# Editing a minibinder against a Halomonas inner membrane protein

The target is an inner membrane protein from Halomonas, possibly a single domain of it.

Target sequence: MPWEEGTAANASRQLFREWIARVGDGNAEDRQILSALSDFIAMHGDSRFSNIAAELPNSNIKHRAGYFEIEDGKRLYLFNRASLTEAAAGYGRDRVIRTLETYNVLAKTDSGRRQKNYRLPGGGSTRFFVIDPDKLDAERGGE

The starting binder has 72 residues: SFRLKRKMKKYVKKIKKEKDIDKILNLFLDFGEALLKYLPEAFPVFLDHYQQAEVTGDKKKIIEYVEKVLSQ

This is the structural model for those sequences.
Amino acid sequence: MPWEEGTAANASRQLFREWIARVGDGNAEDRQILSALSDFIAMHGDSRFSNIAAELPNSNIKHRAGYFEIEDGKRLYLFNRASLTEAAAGYGRDRVIRTLETYNVLAKTDSGRRQKNYRLPGGGSTRFFVIDPDKLDAERGGE
Amino acid sequence: SFRLKRKMKKYVKKIKKEKDIDKILNLFLDFGEALLKYLPEAFPVFLDHYQQAEVTGDKKKIIEYVEKVLSQ
Repeated sequence: MPWEEGTAANASRQLFREWIARVGDGNAEDRQILSALSDFIAMHGDSRFSNIAAELPNSNIKHRAGYFEIEDGKRLYLFNRASLTEAAAGYGRDRVIRTLETYNVLAKTDSGRRQKNYRLPGGGSTRFFVIDPDKLDAERGGE
Repeated sequence: SFRLKRKMKKYVKKIKKEKDIDKILNLFLDFGEALLKYLPEAFPVFLDHYQQAEVTGDKKKIIEYVEKVLSQ
């Protein structure tokens, strides 16, 4: 597609600069969201999460944020919608989920979903966002 | 702030009128998000109630909790 010169070229440069500014702001926000989740797990991952495979509820957990699952020697962290809201406070809930998708943070999902259903210790079941903490490296921004 | 508490009261009114449990859970999340801004130290207790509500779908328990929070 041939480009016109002169006035059209100037308008195109202006639109491109504006686009670059918006993309840069979005990428920075993505890194902030990933960093917030990483910090939350570093701070609370042992005290507010327990193994989902346990037979009985862990009554020693104070202020439960979720569970973890052991897979191949590493933890995957299971967040519900409310604990994800706390971990990424200040960001829109839909924006946070889109960031998790863009950076392949969701290690497991049910077909056509962003969450996966799990049986809970002590009975019942619910859906979780399955967070791979290795995918929360903010320094990788936009791979 | 006063605006966030008024917002929380608005969500409680909407929850009481709503019949669809999925929409109720979304409104409960909106209440929780406002609670996080207004009274962040209470949010961990909200998390426990949210998980129970998500598992059971018990609207009455949701209403009991949100009214208790606002009465304090």

The target's site combines helical residues, including R81, A82, E86 and R93, with a loop around H63 and strand residues such as T126. The binder faces it with helices 2 and 3. All structures and effects described here are predictions from a structural model, unverified by experiment.

Each step edits the best design so far, called the reference. Edits always name binder residues.

## V55K and V66I

The V55K, V66I variant should bind far less tightly than the reference, and no reliable pose emerges. In helix 3, V55 rests against target T126, a contact that may suit a compact nonpolar group better than charged lysine. V66, in helix 4, has no steady target contact.

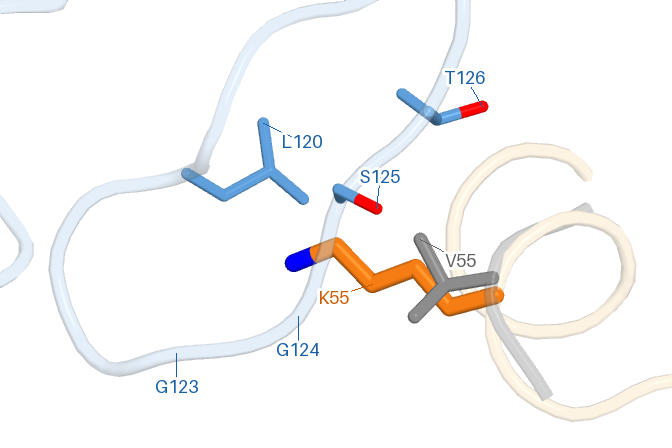
V55K laid onto the reference pose near target G124 and T126, with the old side chain gray, the new one orange and target residues blue. Here and below, any dashes link polar atoms that lie close in one sampled model; only those that persist from model to model count as bonds in the text.

## Q51A and V55M

The predicted binding call for Q51A with V55M is a large loss. Alanine shortens a helix 3 side chain that grazes target R64, Y67, N80 and L120, while methionine puts a longer, flexible chain where valine meets target T126. The variant's placement is uncertain.

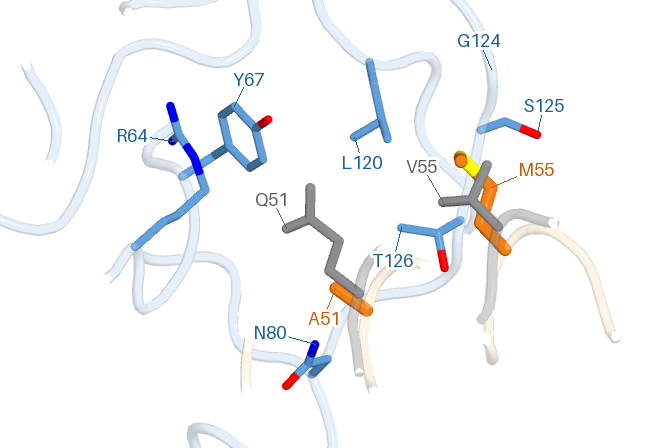
Q51A and V55M with target R64, Y67, N80, L120 and T126.

## L47I and Q51K

Next to the reference, L47I with Q51K is expected to bind much worse, without settling into a pose. L47, in helix 3, lies against target A82 and S83, where isoleucine's earlier branch may fit poorly. Lysine could also be repelled by target R64.

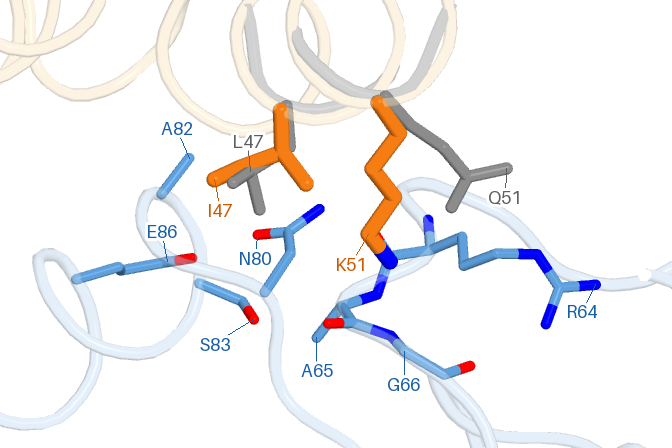
L47I and Q51K laid onto the reference pose near target R64, A82 and S83.

## D30E and Y50A

D30E with Y50A is computed to be strongly destabilizing for binding, leaving the pose unresolved. Glutamate keeps the charge but lengthens the helix 2 residue that forms a salt bridge with target R93. Alanine removes the helix 3 ring covering target N80, R81 and A82.

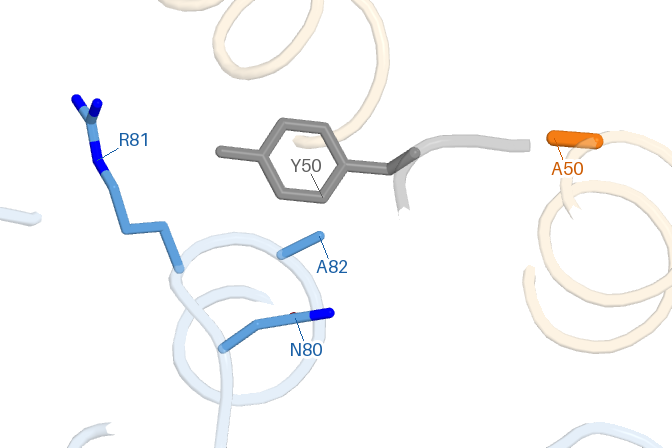
Y50A laid onto the reference pose beside target N80, R81 and A82.

## L47Y and Y50H

L47Y with Y50H is a major predicted setback, with no dependable pose. Both positions adjoin target A82. Tyrosine may crowd the space leucine occupies, while the smaller, more polar histidine may cover target N80 to A82 less well.

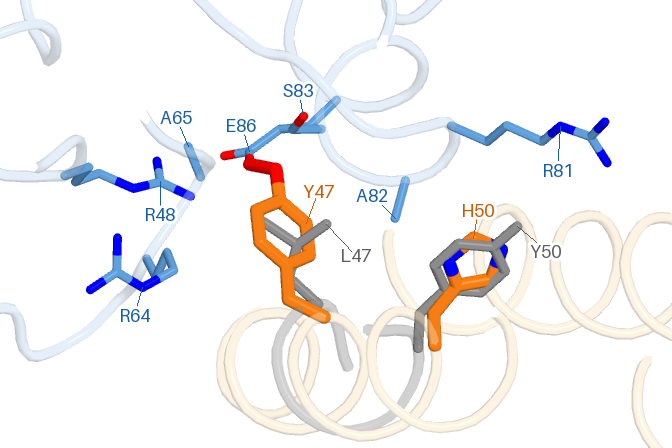
L47Y and Y50H with target R64, R81, A82 and S83.

## L36N and D48A

The L36N, D48A variant should bind much more weakly, and the model cannot place it confidently. L36, in helix 2, only brushes target T85, E86 and A89, and D48, in helix 3, skims target R64. Such light contacts do not readily explain the loss.

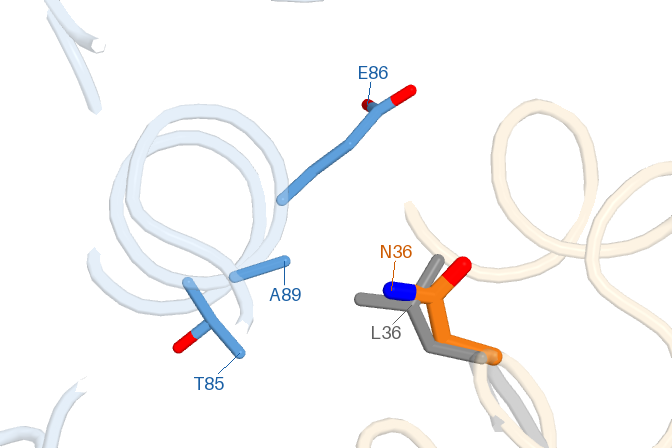
L36N laid onto the reference pose near target T85, E86 and A89.

## E33Y and P44Y

For E33Y with P44Y, the prediction is a large loss and an uncertain pose. Tyrosine cannot reproduce the salt bridge from E33, in helix 2, to target R93. In helix 3, a bulky ring replaces the compact proline resting against target H63.

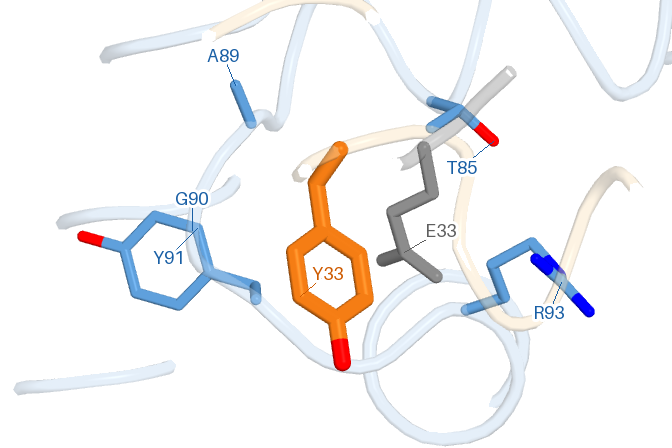
E33Y laid onto the reference pose near target T85, A89 and R93.

## L47R and E54D

Against the reference, L47R with E54D binds far worse in the model, which finds no convincing arrangement. Arginine brings charge to leucine's contact with target A82 and S83. Aspartate may be too short to keep the hydrogen bond from E54, in helix 3, to target T126.

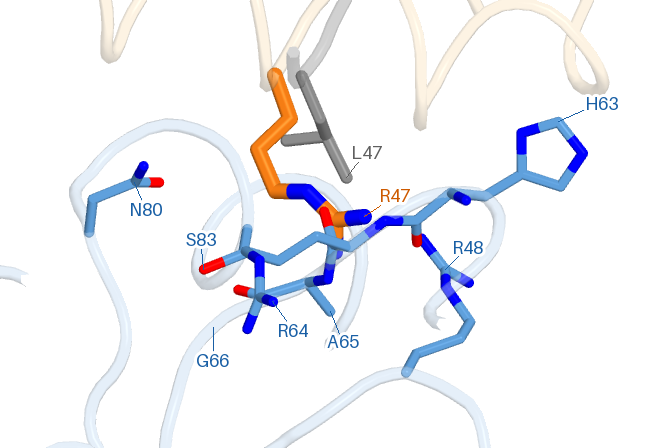
L47R laid onto the reference pose near target R48, R64 and S83.

## P44V and T56G

P44V with T56G is predicted to destabilize binding severely, with no clear pose. Valine reshapes the contact with target H63. T56 has no steady target contact, but glycine could loosen helix 3.

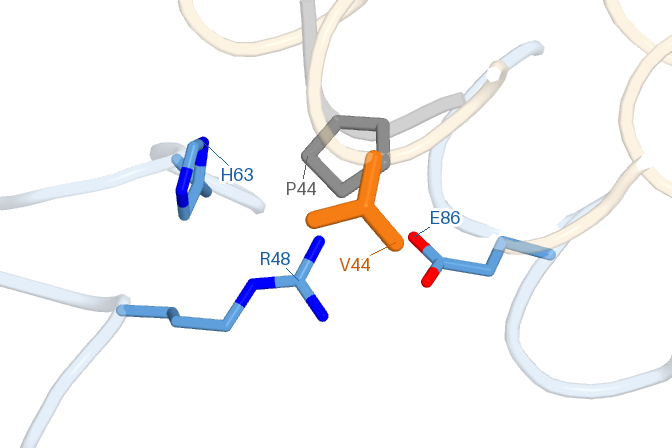
P44V laid onto the reference pose near target R48, H63 and E86.

## L47F and Q51I

L47F with Q51I amounts to a large computed setback. The pose shifts: F47 meets target R64, A65, N80 and S83 but loses leucine's contact with A82, while I51 lies against target L120, T126 and F128. These new contacts apparently do not compensate for the displacement.

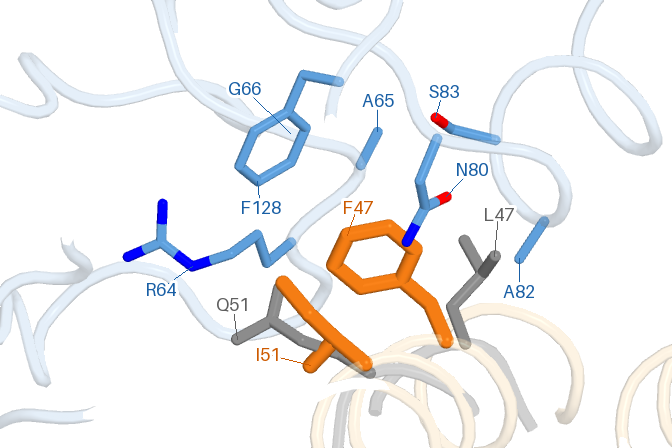
L47F and Q51I with target R64, A65, N80, S83 and F128.

## V12F and F43Y

The V12F, F43Y variant should bind far more tightly, and it becomes the reference. In helix 3, F43 lies against target E86. Tyrosine keeps that contact, also touches target A82 and hydrogen-bonds to its backbone, plausibly anchoring the ring through the added hydroxyl.

Elsewhere, binder E33 gains a hydrogen bond to the backbone of target R93, and binder D48 meets and hydrogen-bonds to target H63. Position 12, in helix 1, has no steady target contact before or after, though an indirect contribution remains possible.

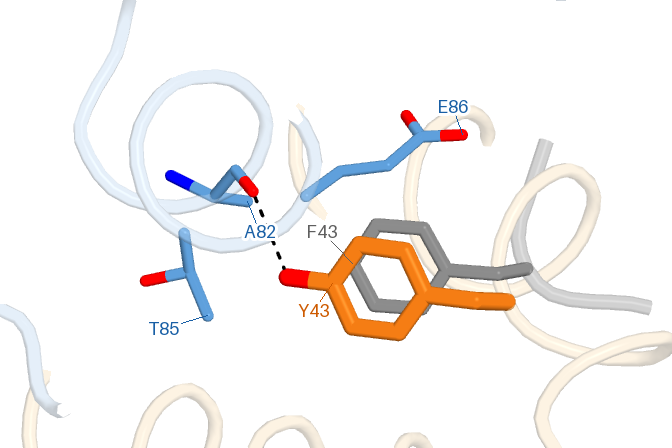
F43Y with target A82, T85 and E86.

## L25I and N26D

The modelled call for L25I with N26D is a steep loss, without a trustworthy pose. In helix 2, L25 only grazes target R81, whereas N26 hydrogen-bonds to it and has a backbone hydrogen bond with target R93. Aspartate might seem suited to arginine, so charge alone does not explain this result.

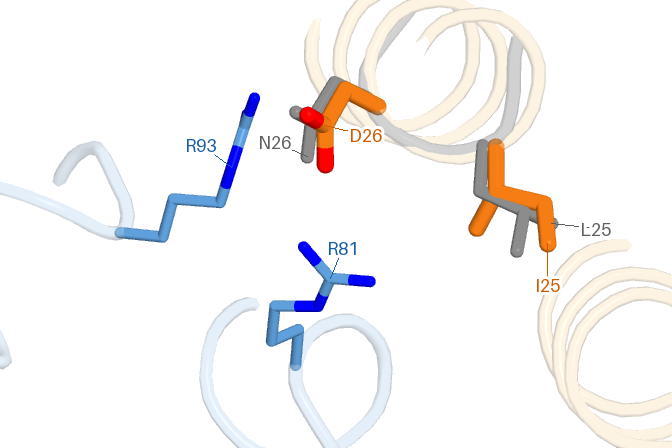
L25I and N26D laid onto the reference pose near target R81 and R93.

## L36S and Q51D

Compared with the reference, L36S with Q51D is expected to bind far worse, and its position is unresolved. In this reference, L36 rests against target T85, and Q51 hydrogen-bonds to the backbone of target R64. Serine offers less nonpolar surface, and the shorter aspartate lacks glutamine's hydrogen-bond donor.

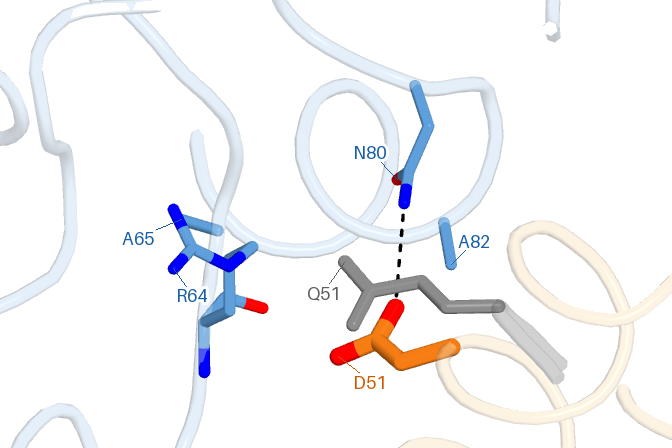
Q51D with target R64, A65, N80 and A82.

## L29K and L36A

L29K with L36A is computed to be highly destabilizing for binding, yielding no reliable pose. L29, in helix 2, nestles against target R81, A82 and R93, so lysine would bring positive charge close to arginines. Alanine probably falls short of target T85.

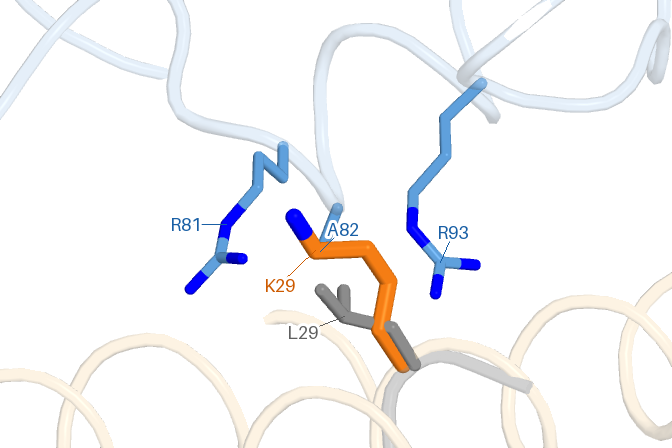
L29K laid onto the reference pose near target R81, A82 and R93.

## L36N and L47Y

L36N with L47Y is a substantial predicted setback, with uncertain docking. Asparagine makes the contact with target T85 polar, and tyrosine adds bulk against target A82 and S83. Each edit has appeared in an earlier loss, but neither alone.

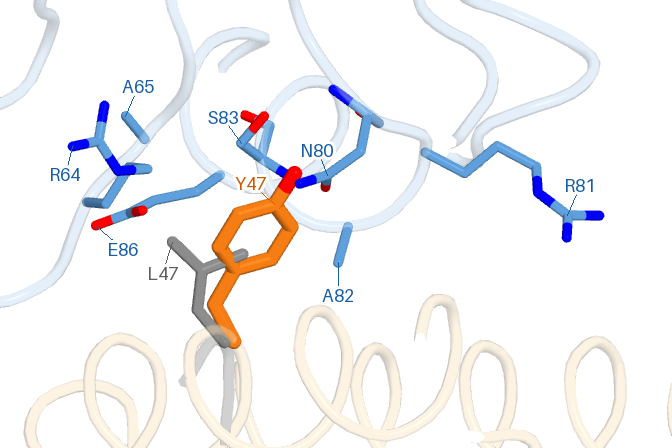
L47Y laid onto the reference pose near target R64, A82 and S83.

## L29A and E54R

The L29A, E54R variant should bind far less tightly, and no firm pose appears. Alanine removes most of the side chain lying against target R81, A82 and R93. Arginine reverses the charge of the residue that hydrogen-bonds to target T126.

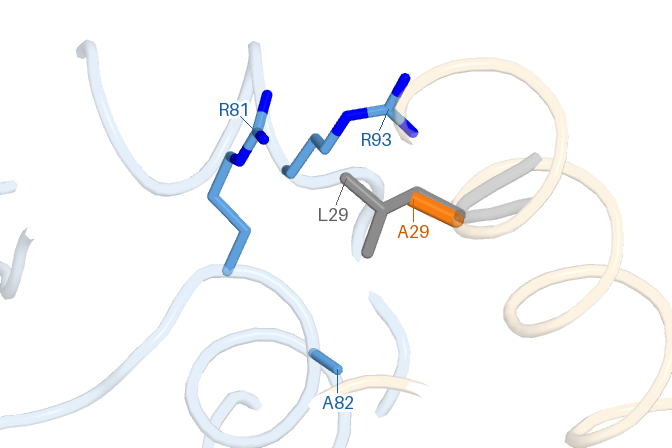
L29A laid onto the reference pose near target R81, A82 and R93.

## Y43W and Y50F

The prediction for Y43W with Y50F is a large loss. W43 still touches target A82 and E86, but trades the A82 backbone hydrogen bond for one to E86. F50 lies against target R81 and A82, losing the hydrogen bond to R81 and the contact with N80.

Binder D22 gains a salt bridge to target R81, E33 meets target T85, and E54 hydrogen-bonds to target N80. Meanwhile, binder L36 leaves T85, and the hydrogen bonds from E33 to the R93 backbone and from D48 to H63 disappear. The tyrosine hydroxyls may matter more than the contacts gained.

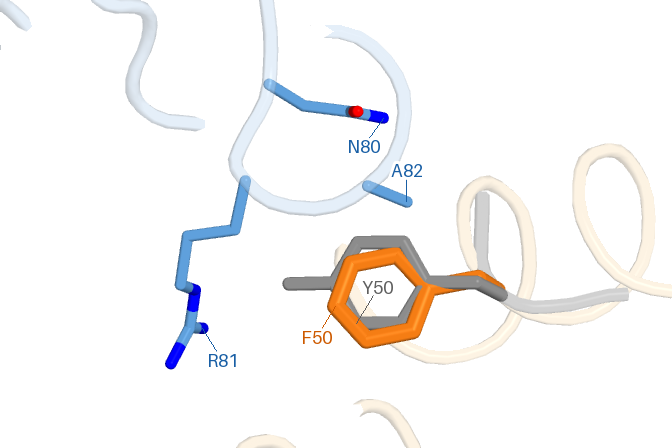
Y50F with target N80, R81 and A82.

## L25I and Q51L

Next to the reference, L25I with Q51L is predicted to bind better, and both edits are kept. I25, like leucine, only skims target R81. L51 gives up the hydrogen bond to target R64's backbone and lightly touches target R64, Y67, N80, L120, T126 and F128.

Binder V55 gains contact with target G124 and T126, and E33 with target T85. Binder E33 loses its hydrogen bond to the R93 backbone, and D48 leaves target H63. Leucine may suit this partly nonpolar patch, although the loss with Q51I and L47F suggests that greasiness is not enough. The presence of L25I here also casts suspicion on N26D in the earlier loss.

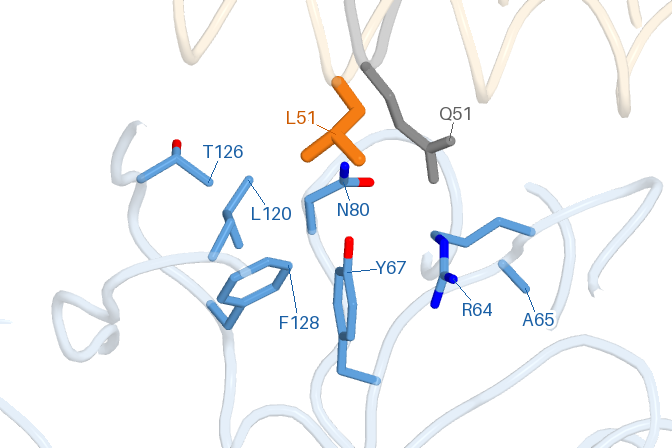
Q51L with target R64, Y67, N80, L120, T126 and F128.

## What the target wants

The best design carries V12F, L25I, F43Y and Q51L. It is predicted to bind far better than the start, with a confidently modelled interface.

Final sequence: SFRLKRKMKKYFKKIKKEKDIDKIINLFLDFGEALLKYLPEAYPVFLDHYLQAEVTGDKKKIIEYVEKVLSQ

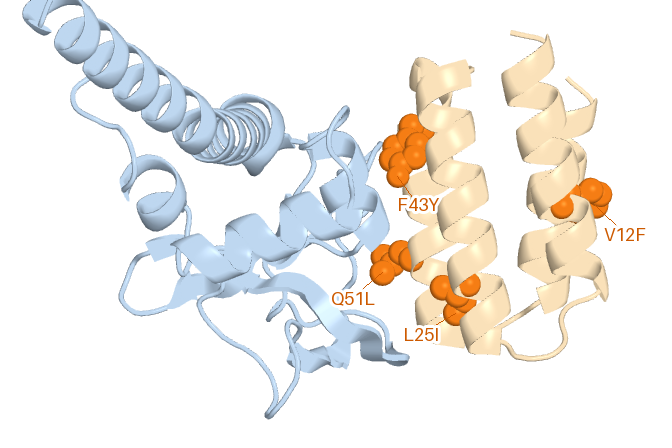
The final complex, with the target pale blue, the binder pale orange and side chains that differ from the start as orange spheres.

On binder helix 2, the predictions favor N26 for hydrogen bonding to target R81, acidic D30 and E33 for salt bridges to target R93, and leucines at 29 and 36 against target A82 and T85, respectively.

On helix 3, they favor tyrosines at 43 and 50, whose rings flank target A82 and which hydrogen-bond to its backbone and to target R81, respectively. Binder P44 meets target H63, L47 fits against target A65, A82 and S83, and L51, E54 and V55 face the strands around target T126.

The predictions argue against aromatic or charged residues at 47, small or polar ones at 29 and 36, and replacing either tyrosine. Because every edit comes paired with another, these preferences remain inferences about individual positions.